# Mutating a minibinder against a Periweissella KH domain-containing protein

The target was a KH domain-containing protein from Periweissella.

Target sequence: MNEEALKNLVCTIIKPLITKPNVMTVTLTESAANISCIVSVDSSDLGKLIGYGGTTIHAIRELIFSAHLSAGKKVYIEIEALKK

Starting binder: DEEDEEDDEEVRKILKELIEDLVDLIESIINGDEDTDEKLEKLNTKVVNIREKNKNSYKIRPLIALLLRLAQIVKESQQDAEDFRDVFIKIIN

Co-folded model of the target and the binder:
């Protein structure tokens, strides 16, 4: 698995969905079985990415998972707000 | 235990179908083809039909909304279309 490819996928999909893409960060942490992807966005963009009842973040996860870039590792994607 | 497994397969089938149409639109935009508006209309029509057939789907409705947002983004920016082409091709294989 190429971590840069997964990071690029996540950034490419999420950046155009938010109003403050310049402050967005993506942190990947890889272990033997898992890849954890934490996306930090401005607090004003958090709700846009989560969506009503979590429906938007679920759609984003399904889209990213369909790319199969993890080669047997489980990918976890979480969105969090940057502190002010 | 047995609920929603067929629903998940249907969600993936719909996703791949829509992504294939989105890639076709993206390539038309990148190549400067004259049929870009026709391909966008095809995508919109398909999305309307899918939304009507899946009114109660908690997974499909937000997914098609997301894909339509991405389609508009690539229509308005050739650079985003080029970036998305590489990403979306990996999704459909």
């Amino acid at each position: 698995m190429n971590e840069e490819a997964l990071k690029n996928l996540v950034c490419t999909i999420i950046k155009p969905l938010i109003t403050k893409p310049n402050v967005m960060t993506v942190t990947l942490t890889e272990s033997a079985a898992n890849i954890s992807c934490i996306v930090s966005v401005d607090s004003s963009d958090l709700g846009k990415l989560i969506g009503y009842g979590g429906t938007t973040i679920h759609a984003i996860r399904e889209l990213i998972f369909s790319a199969h870039l993890s080669a047997g590792k489980k990918v976890y994607i979480e969105i969090e707000a940057l502190k002010k | 235990d047995e609920e929603d497994e067929e629903d998940d397969e249907e969600v993936r089938k719909i996703l791949k179908e829509l992504i294939e149409d989105l890639v076709d639109l993206i390539e038309s935009i990148i190549n400067g083809d004259e049929d870009t508006d026709e391909k966008l209309e095809k995508l919109n029509t398909k999305v309307v039909n899918i939304r009507e057939k899946n009114k109660n789907s908690y997974k499909i409705r937000p997914l098609i909304a997301l894909l339509l947002r991405l389609a508009q983004i690539v229509k308005e920016s050739q650079q985003d279309a080029e970036d998305f082409r590489d990403v979306f091709i990996k999704i459909i294989n």

All structures and effects on binding described here were predicted by computer, not measured in a laboratory.

## 1. Leu66 to Phe, Phe88 to Arg

Changing binder Leu66 to Phe and Phe88 to Arg made predicted binding far weaker than for the starting design, the initial reference. Leu66 had nestled against target Leu17, Ala59 and Ile60, while Phe88 had grazed target Leu63. The mutant could not be placed reliably, perhaps because of added bulk, a charge near this greasy patch, or both.

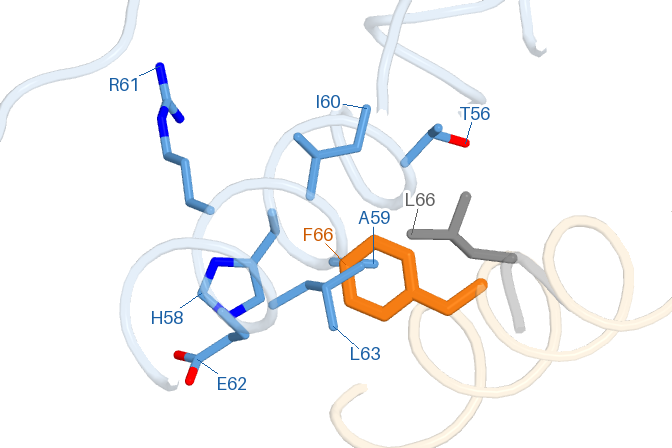
Leu66 to Phe overlaid on the reference pose, with the old side chain gray, the new one orange and target residues, including Ala59 and Ile60, blue. Each close-up shows one of several predicted models, with close polar atoms joined by dashes; only those that persist from model to model count as bonds in the text.

## 2. Lys59 to Glu, Leu70 to Ala

The binder carrying Lys59 to Glu and Leu70 to Ala ranked far worse. Lys59 had only brushed target His58, and Leu70 target Ile13, Leu17 and Leu63. No dependable pose emerged, and those light contacts did not explain so large a drop.

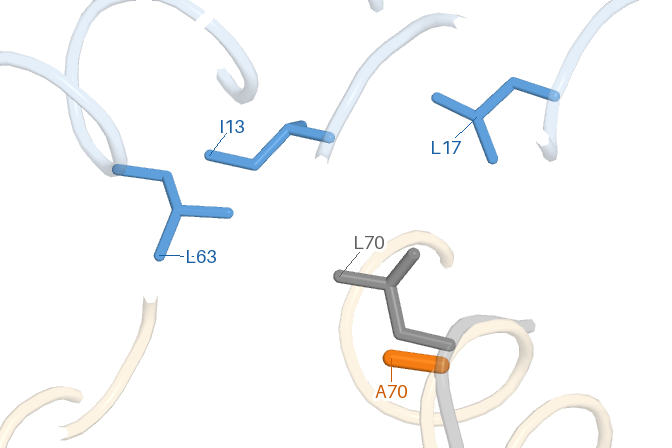
Leu70 to Ala overlaid on the reference pose, beside target Ile13, Leu17 and Leu63.

## 3. Phe84 to Ile, Val87 to Phe

Together, Phe84 to Ile and Val87 to Phe in the binder's fourth helix were expected to reduce affinity. Phe84 had covered target Thr12 and Pro16, whereas Ile84 hardly reached the threonine. Phe87 kept target Leu9 and Ile13 but exchanged Thr12 for Leu63. Looser packing around target Thr12 and Pro16 may have outweighed the gains.

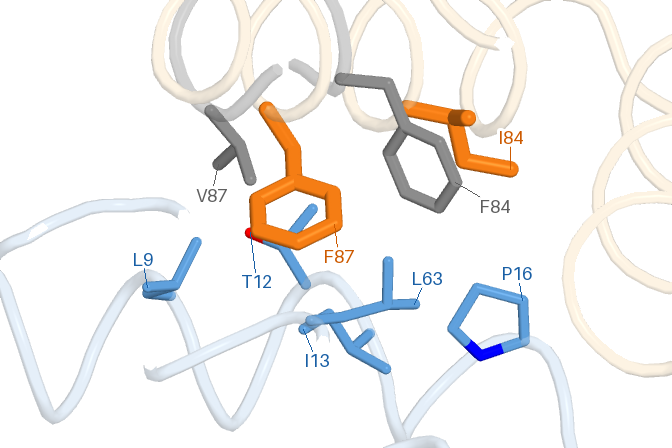
Phe84 to Ile and Val87 to Phe, with target Leu9, Thr12, Ile13, Pro16 and Leu63.

## 4. Asp80 to Tyr, Asp83 to Glu

With Asp80 to Tyr and Asp83 to Glu, the binder ranked better and became the reference. Asp80, in a loop, had lacked a stable partner, but Tyr80 lay against target Pro16. Position 83 skimmed target Thr12 before and after. Aromatic rings pair well with proline, making tyrosine a plausible contributor, although neither mutation was tested alone.

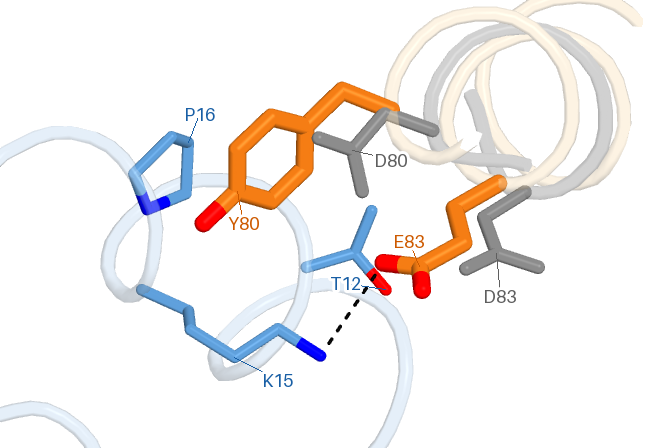
Asp80 to Tyr and Asp83 to Glu near target Thr12, Lys15 and Pro16.

## 5. Lys59 to Gly, Leu66 to Ser

Predicted binding was far weaker after Lys59 to Gly and Leu66 to Ser in the binder's third helix. Lys59 had leaned on target Glu62, and Leu66 on target Leu17, Ala59 and Ile60. The mutant's placement was uncertain. Glycine may have loosened the helix, and small, polar serine probably suited the hydrophobic patch poorly.

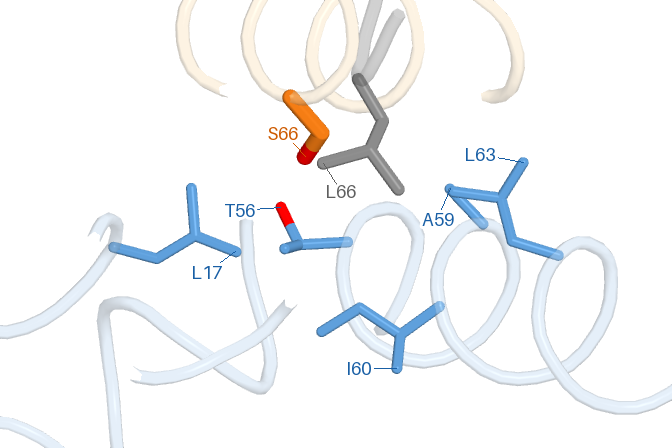
Leu66 to Ser among target Leu17, Ala59, Ile60 and Leu63.

## 6. Pro62 to Ile

The mutation Pro62 to Ile, in the binder's third helix, was expected to enhance affinity greatly, and this mutant became the reference. Proline had rested on target Thr55, while isoleucine reached His58 and Ala59 as well. Farther away, binder Arg12 gained a hydrogen bond to the backbone of target Ser66 and contact with target Leu69. Isoleucine probably filled the site more fully, and may have steadied the helix by restoring the backbone NH that proline lacks.

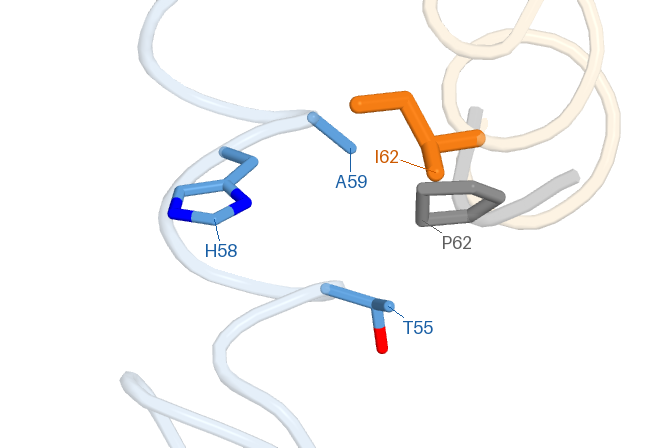
Pro62 to Ile beside target Thr55, His58 and Ala59.

## 7. Lys59 to His

Mutating binder Lys59 to His gave a design that ranked far worse. Lysine had lain along target Glu62, whereas histidine hydrogen-bonded to target His58. Binder Tyr58 lost its own bond to that residue, and binder Arg12 lost its hold on target Ser66 and Leu69. The new bond apparently could not make up for these losses.

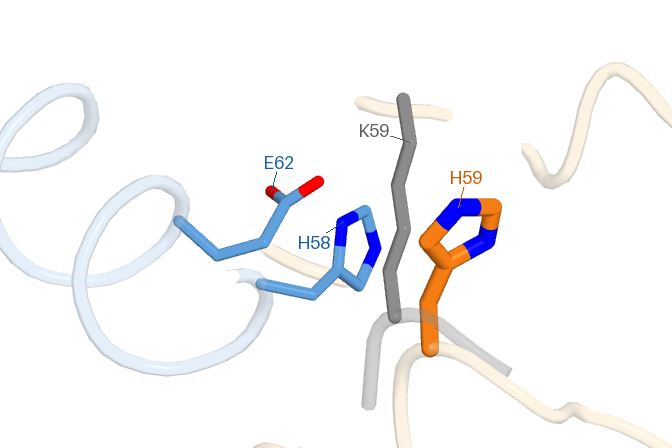
Lys59 to His with target His58 and Glu62.

## 8. Arg12 to Gln, Ile73 to Leu

The binder mutations Arg12 to Gln and Ile73 to Leu weakened predicted binding. In the first helix, Gln12 touched target Ser66 but lacked arginine's backbone hydrogen bond and its contact with target Leu69. Position 73 met target Pro16 either way, so the shorter reach of glutamine seemed the likelier cause.

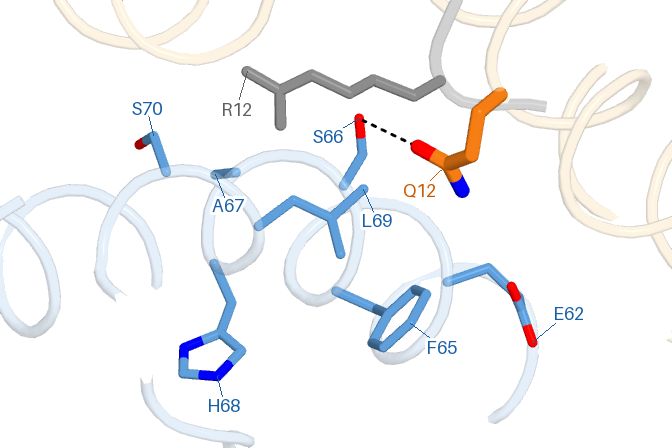
Arg12 to Gln near target Phe65, Ser66 and Leu69.

## 9. Ile62 to Val, Leu63 to Ser

Pairing Ile62 to Val with Leu63 to Ser in the binder was expected to reduce affinity. Valine kept all of isoleucine's partners. Binder Leu63 had pressed against target Glu62 and Leu63, but serine only grazed target Ala59 and Glu62. Both mutations removed nonpolar surface, which may have loosened the fit.

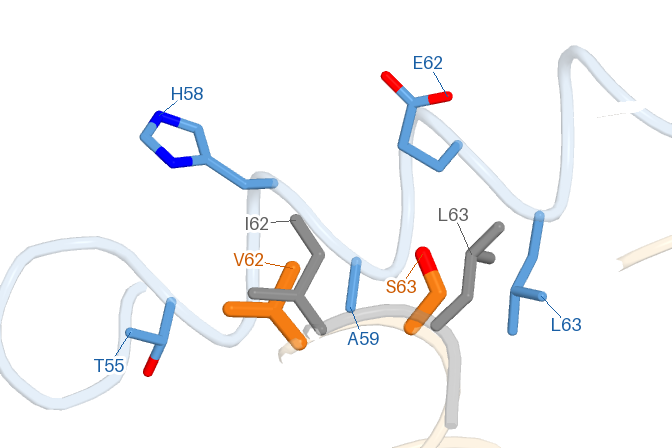
Binder Ile62 to Val and Leu63 to Ser, facing target Thr55, His58, Ala59, Glu62 and Leu63.

## 10. Leu63 to Met, Glu83 to Asn

A mutant combining binder Leu63 to Met and Glu83 to Asn ranked far worse. Methionine retained leucine's contacts and added target Ala59. In the current reference, Glu83 formed a salt bridge with target Lys15, which neutral asparagine could not keep. That loss, along with binder Arg12 releasing target Ser66 and Leu69, could have contributed.

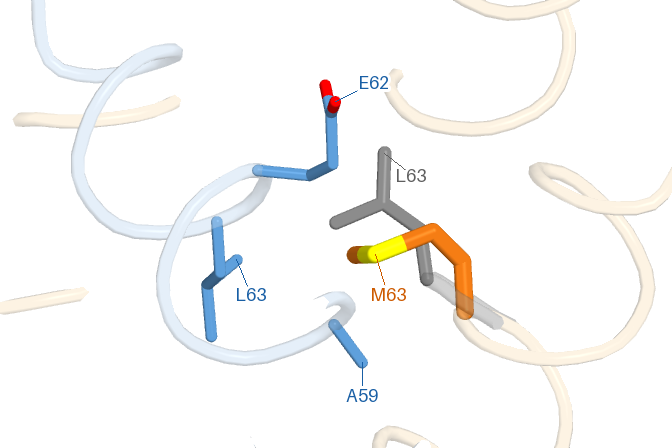
Binder Leu63 to Met against target Ala59, Glu62 and Leu63.

## 11. Tyr58 to Asp, Leu63 to Gln

After binder Tyr58 to Asp and Leu63 to Gln, predicted binding was far weaker. Tyr58 had touched target Thr55 and hydrogen-bonded to target His58, while aspartate found no lasting partner. Gln63 left target Glu62 and Leu63 and bonded to the backbone of target Ala59. The binder shifted, suggesting that the original pair had helped to position it.

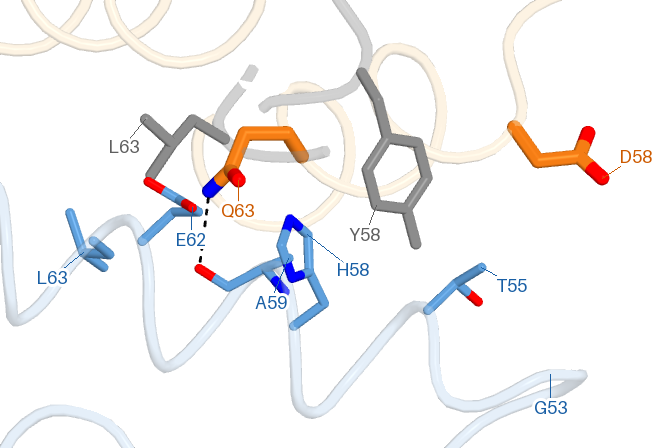
Binder Tyr58 to Asp and Leu63 to Gln, with target Thr55, His58, Ala59 and Glu62.

## 12. Tyr58 to Gln, Ile62 to Thr

Changing binder Tyr58 to Gln and Ile62 to Thr was expected to reduce affinity sharply. Gln58 scarcely reached target Thr55, and Thr62 kept target Thr55 and Ala59. Both positions lost target His58, so the smaller side chains probably left this stretch of helix poorly covered.

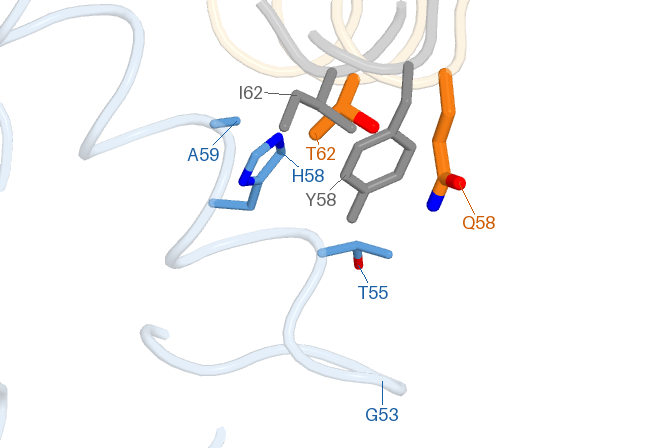
Tyr58 to Gln and Ile62 to Thr beside target Thr55, His58 and Ala59.

## 13. Tyr80 to His

On its own, Tyr80 to His in the binder's loop ranked worse. Both rings sat against target Pro16, so the local contacts gave no clear explanation. Tyrosine's larger surface may have mattered, as may distant changes such as the loss of binder Arg12's bond to target Ser66.

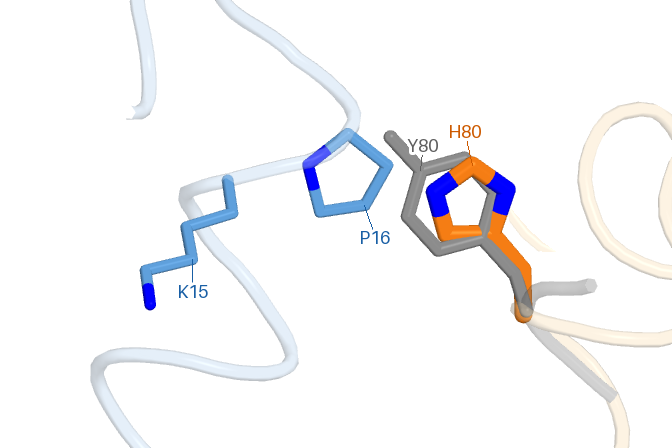
Tyr80 to His next to target Lys15 and Pro16.

## 14. Val11 to Ala, Glu83 to Ala

Weaker predicted binding followed the binder mutations Val11 to Ala and Glu83 to Ala. Position 11 lost its contact with target Glu62, and position 83 its salt bridge with target Lys15. This fitted a role for the acidic side chain, though again a second mutation clouded the reading.

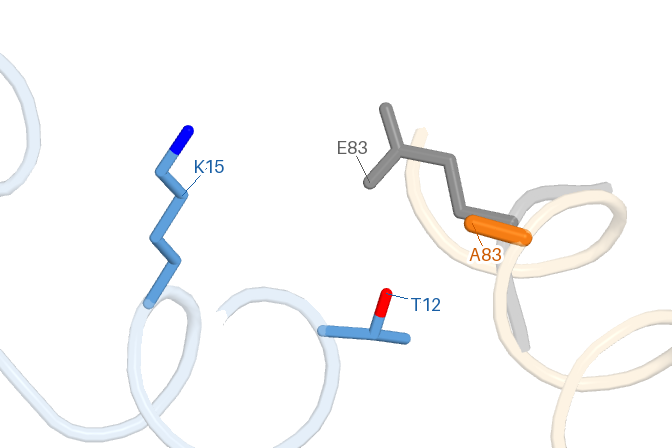
Glu83 to Ala with target Thr12 and Lys15.

## 15. Asp8 to Met, Leu63 to Lys

The binder with Asp8 to Met and Leu63 to Lys ranked far worse. Asp8 had touched target Phe65 and sat near the like-charged target Glu62. The mutant yielded no trustworthy pose. Any relief of that repulsion may have been overwhelmed by placing a charge where leucine had met target Leu63.

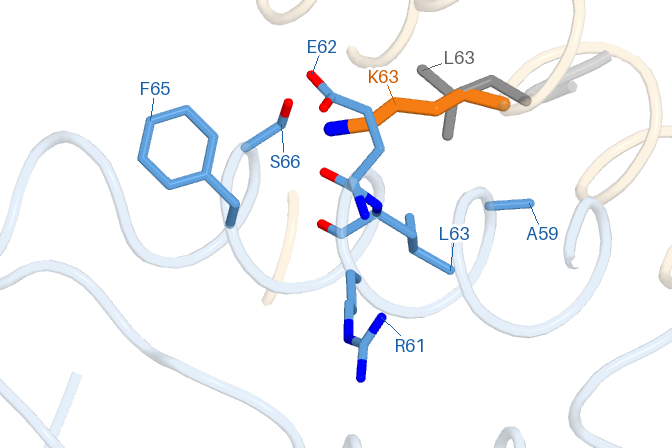
Binder Leu63 to Lys overlaid on the reference pose, near target Ala59, Glu62 and Leu63.

## 16. Lys59 to Arg, Phe84 to Leu

With binder Lys59 to Arg and Phe84 to Leu, predicted binding was stronger, and the mutant became the reference. Arginine kept lysine's packing against target Glu62 and added a salt bridge. Leu84 preserved contact with target Thr12 and Pro16, unlike the earlier Ile84. Binder Leu66 and Leu70 also settled against target Leu17. Charge pairing, closer packing or both could have been responsible.

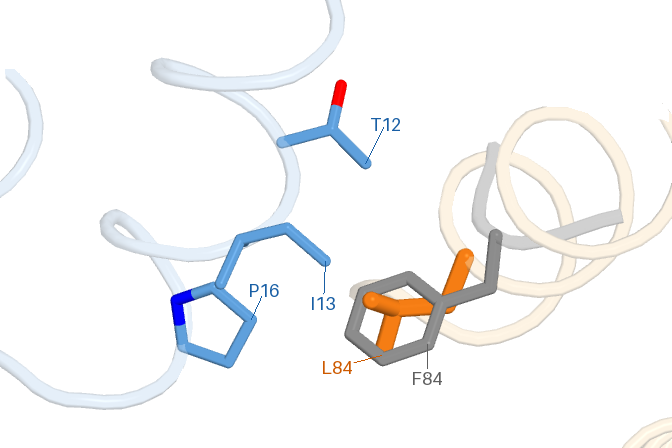
Phe84 to Leu beside target Thr12, Ile13 and Pro16.

## 17. Arg51 to Lys, Asn56 to Lys

Binder Arg51 to Lys and Asn56 to Lys left the ranking essentially unchanged, and the reference stayed. These positions, in the second helix and the following loop, made no persistent contact with the target before or after.

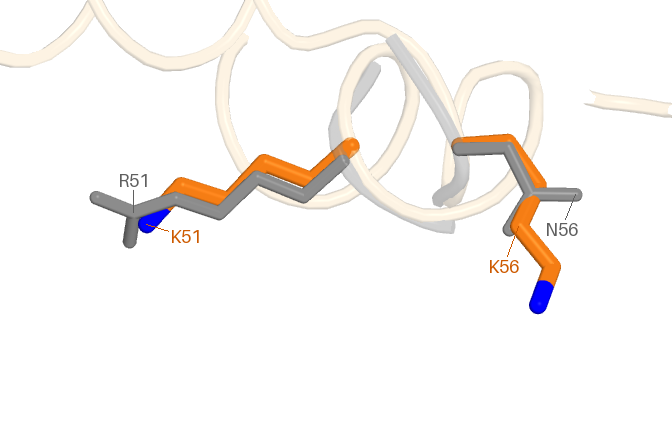
Arg51 to Lys and Asn56 to Lys, with no target residue near enough to show.

## 18. Glu9 to Leu, Asn49 to Asp

Predicted binding was about the same with binder Glu9 to Leu and Asn49 to Asp, so neither was kept. Glu9 had rested on target Leu69, which leucine only brushed, and position 49 stayed off the interface. The Glu9 contact apparently mattered little.

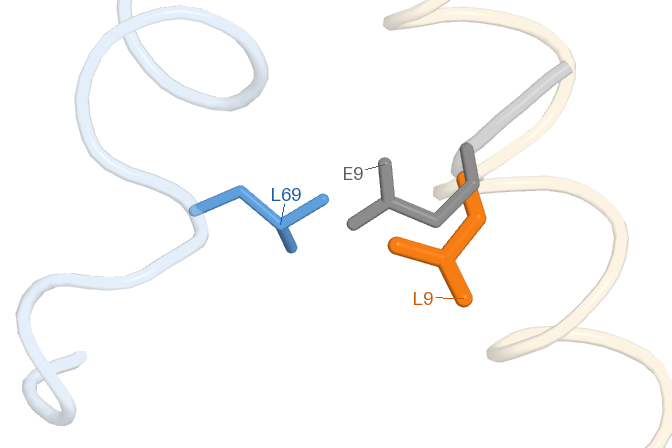
Glu9 to Leu beside target Leu69.

## What this target wants from a binder

The best design was mutant 16, which ranked far better than the start and had a confidently predicted interface. It carried Lys59 to Arg, Pro62 to Ile, Asp80 to Tyr, Asp83 to Glu and Phe84 to Leu.

Final binder: DEEDEEDDEEVRKILKELIEDLVDLIESIINGDEDTDEKLEKLNTKVVNIREKNKNSYRIRILIALLLRLAQIVKESQQYAEELRDVFIKIIN

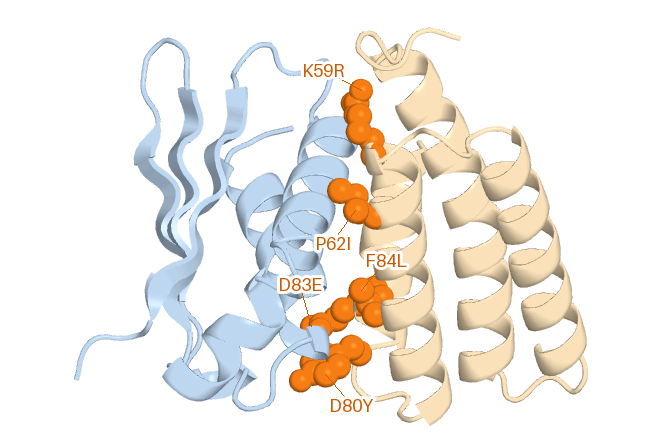
The final complex, with the target pale blue, the binder pale orange and side chains that differ from the start as orange spheres.

The predictions favored a hydrophobic face on the binder's third helix. Ile62, the only mutation to improve the ranking on its own, covered target Thr55, His58 and Ala59. Binder Leu63, Leu66, Leu70 and Ile73 extended that face across target Leu63, Ile60, Leu17 and Pro16. Alongside it, binder Tyr80, Leu84, Val87, Phe88 and Ile91 lined the target helix from Leu9 to Pro16, with tyrosine preferred over histidine at position 80.

Around this core, the predictions favored side chains long enough to reach polar partners: binder Arg12 for the backbone of target Ser66, Tyr58 for target His58, Arg59 for target Glu62, and possibly Glu83 for target Lys15, although that bridge was not evident in the final complex.

They disfavored proline at binder position 62 and histidine at 59. Paired mutations also argued, less directly, against polar residues at 62, 63 or 66, phenylalanine at 66 or 87, and shorter side chains at 12 or 58.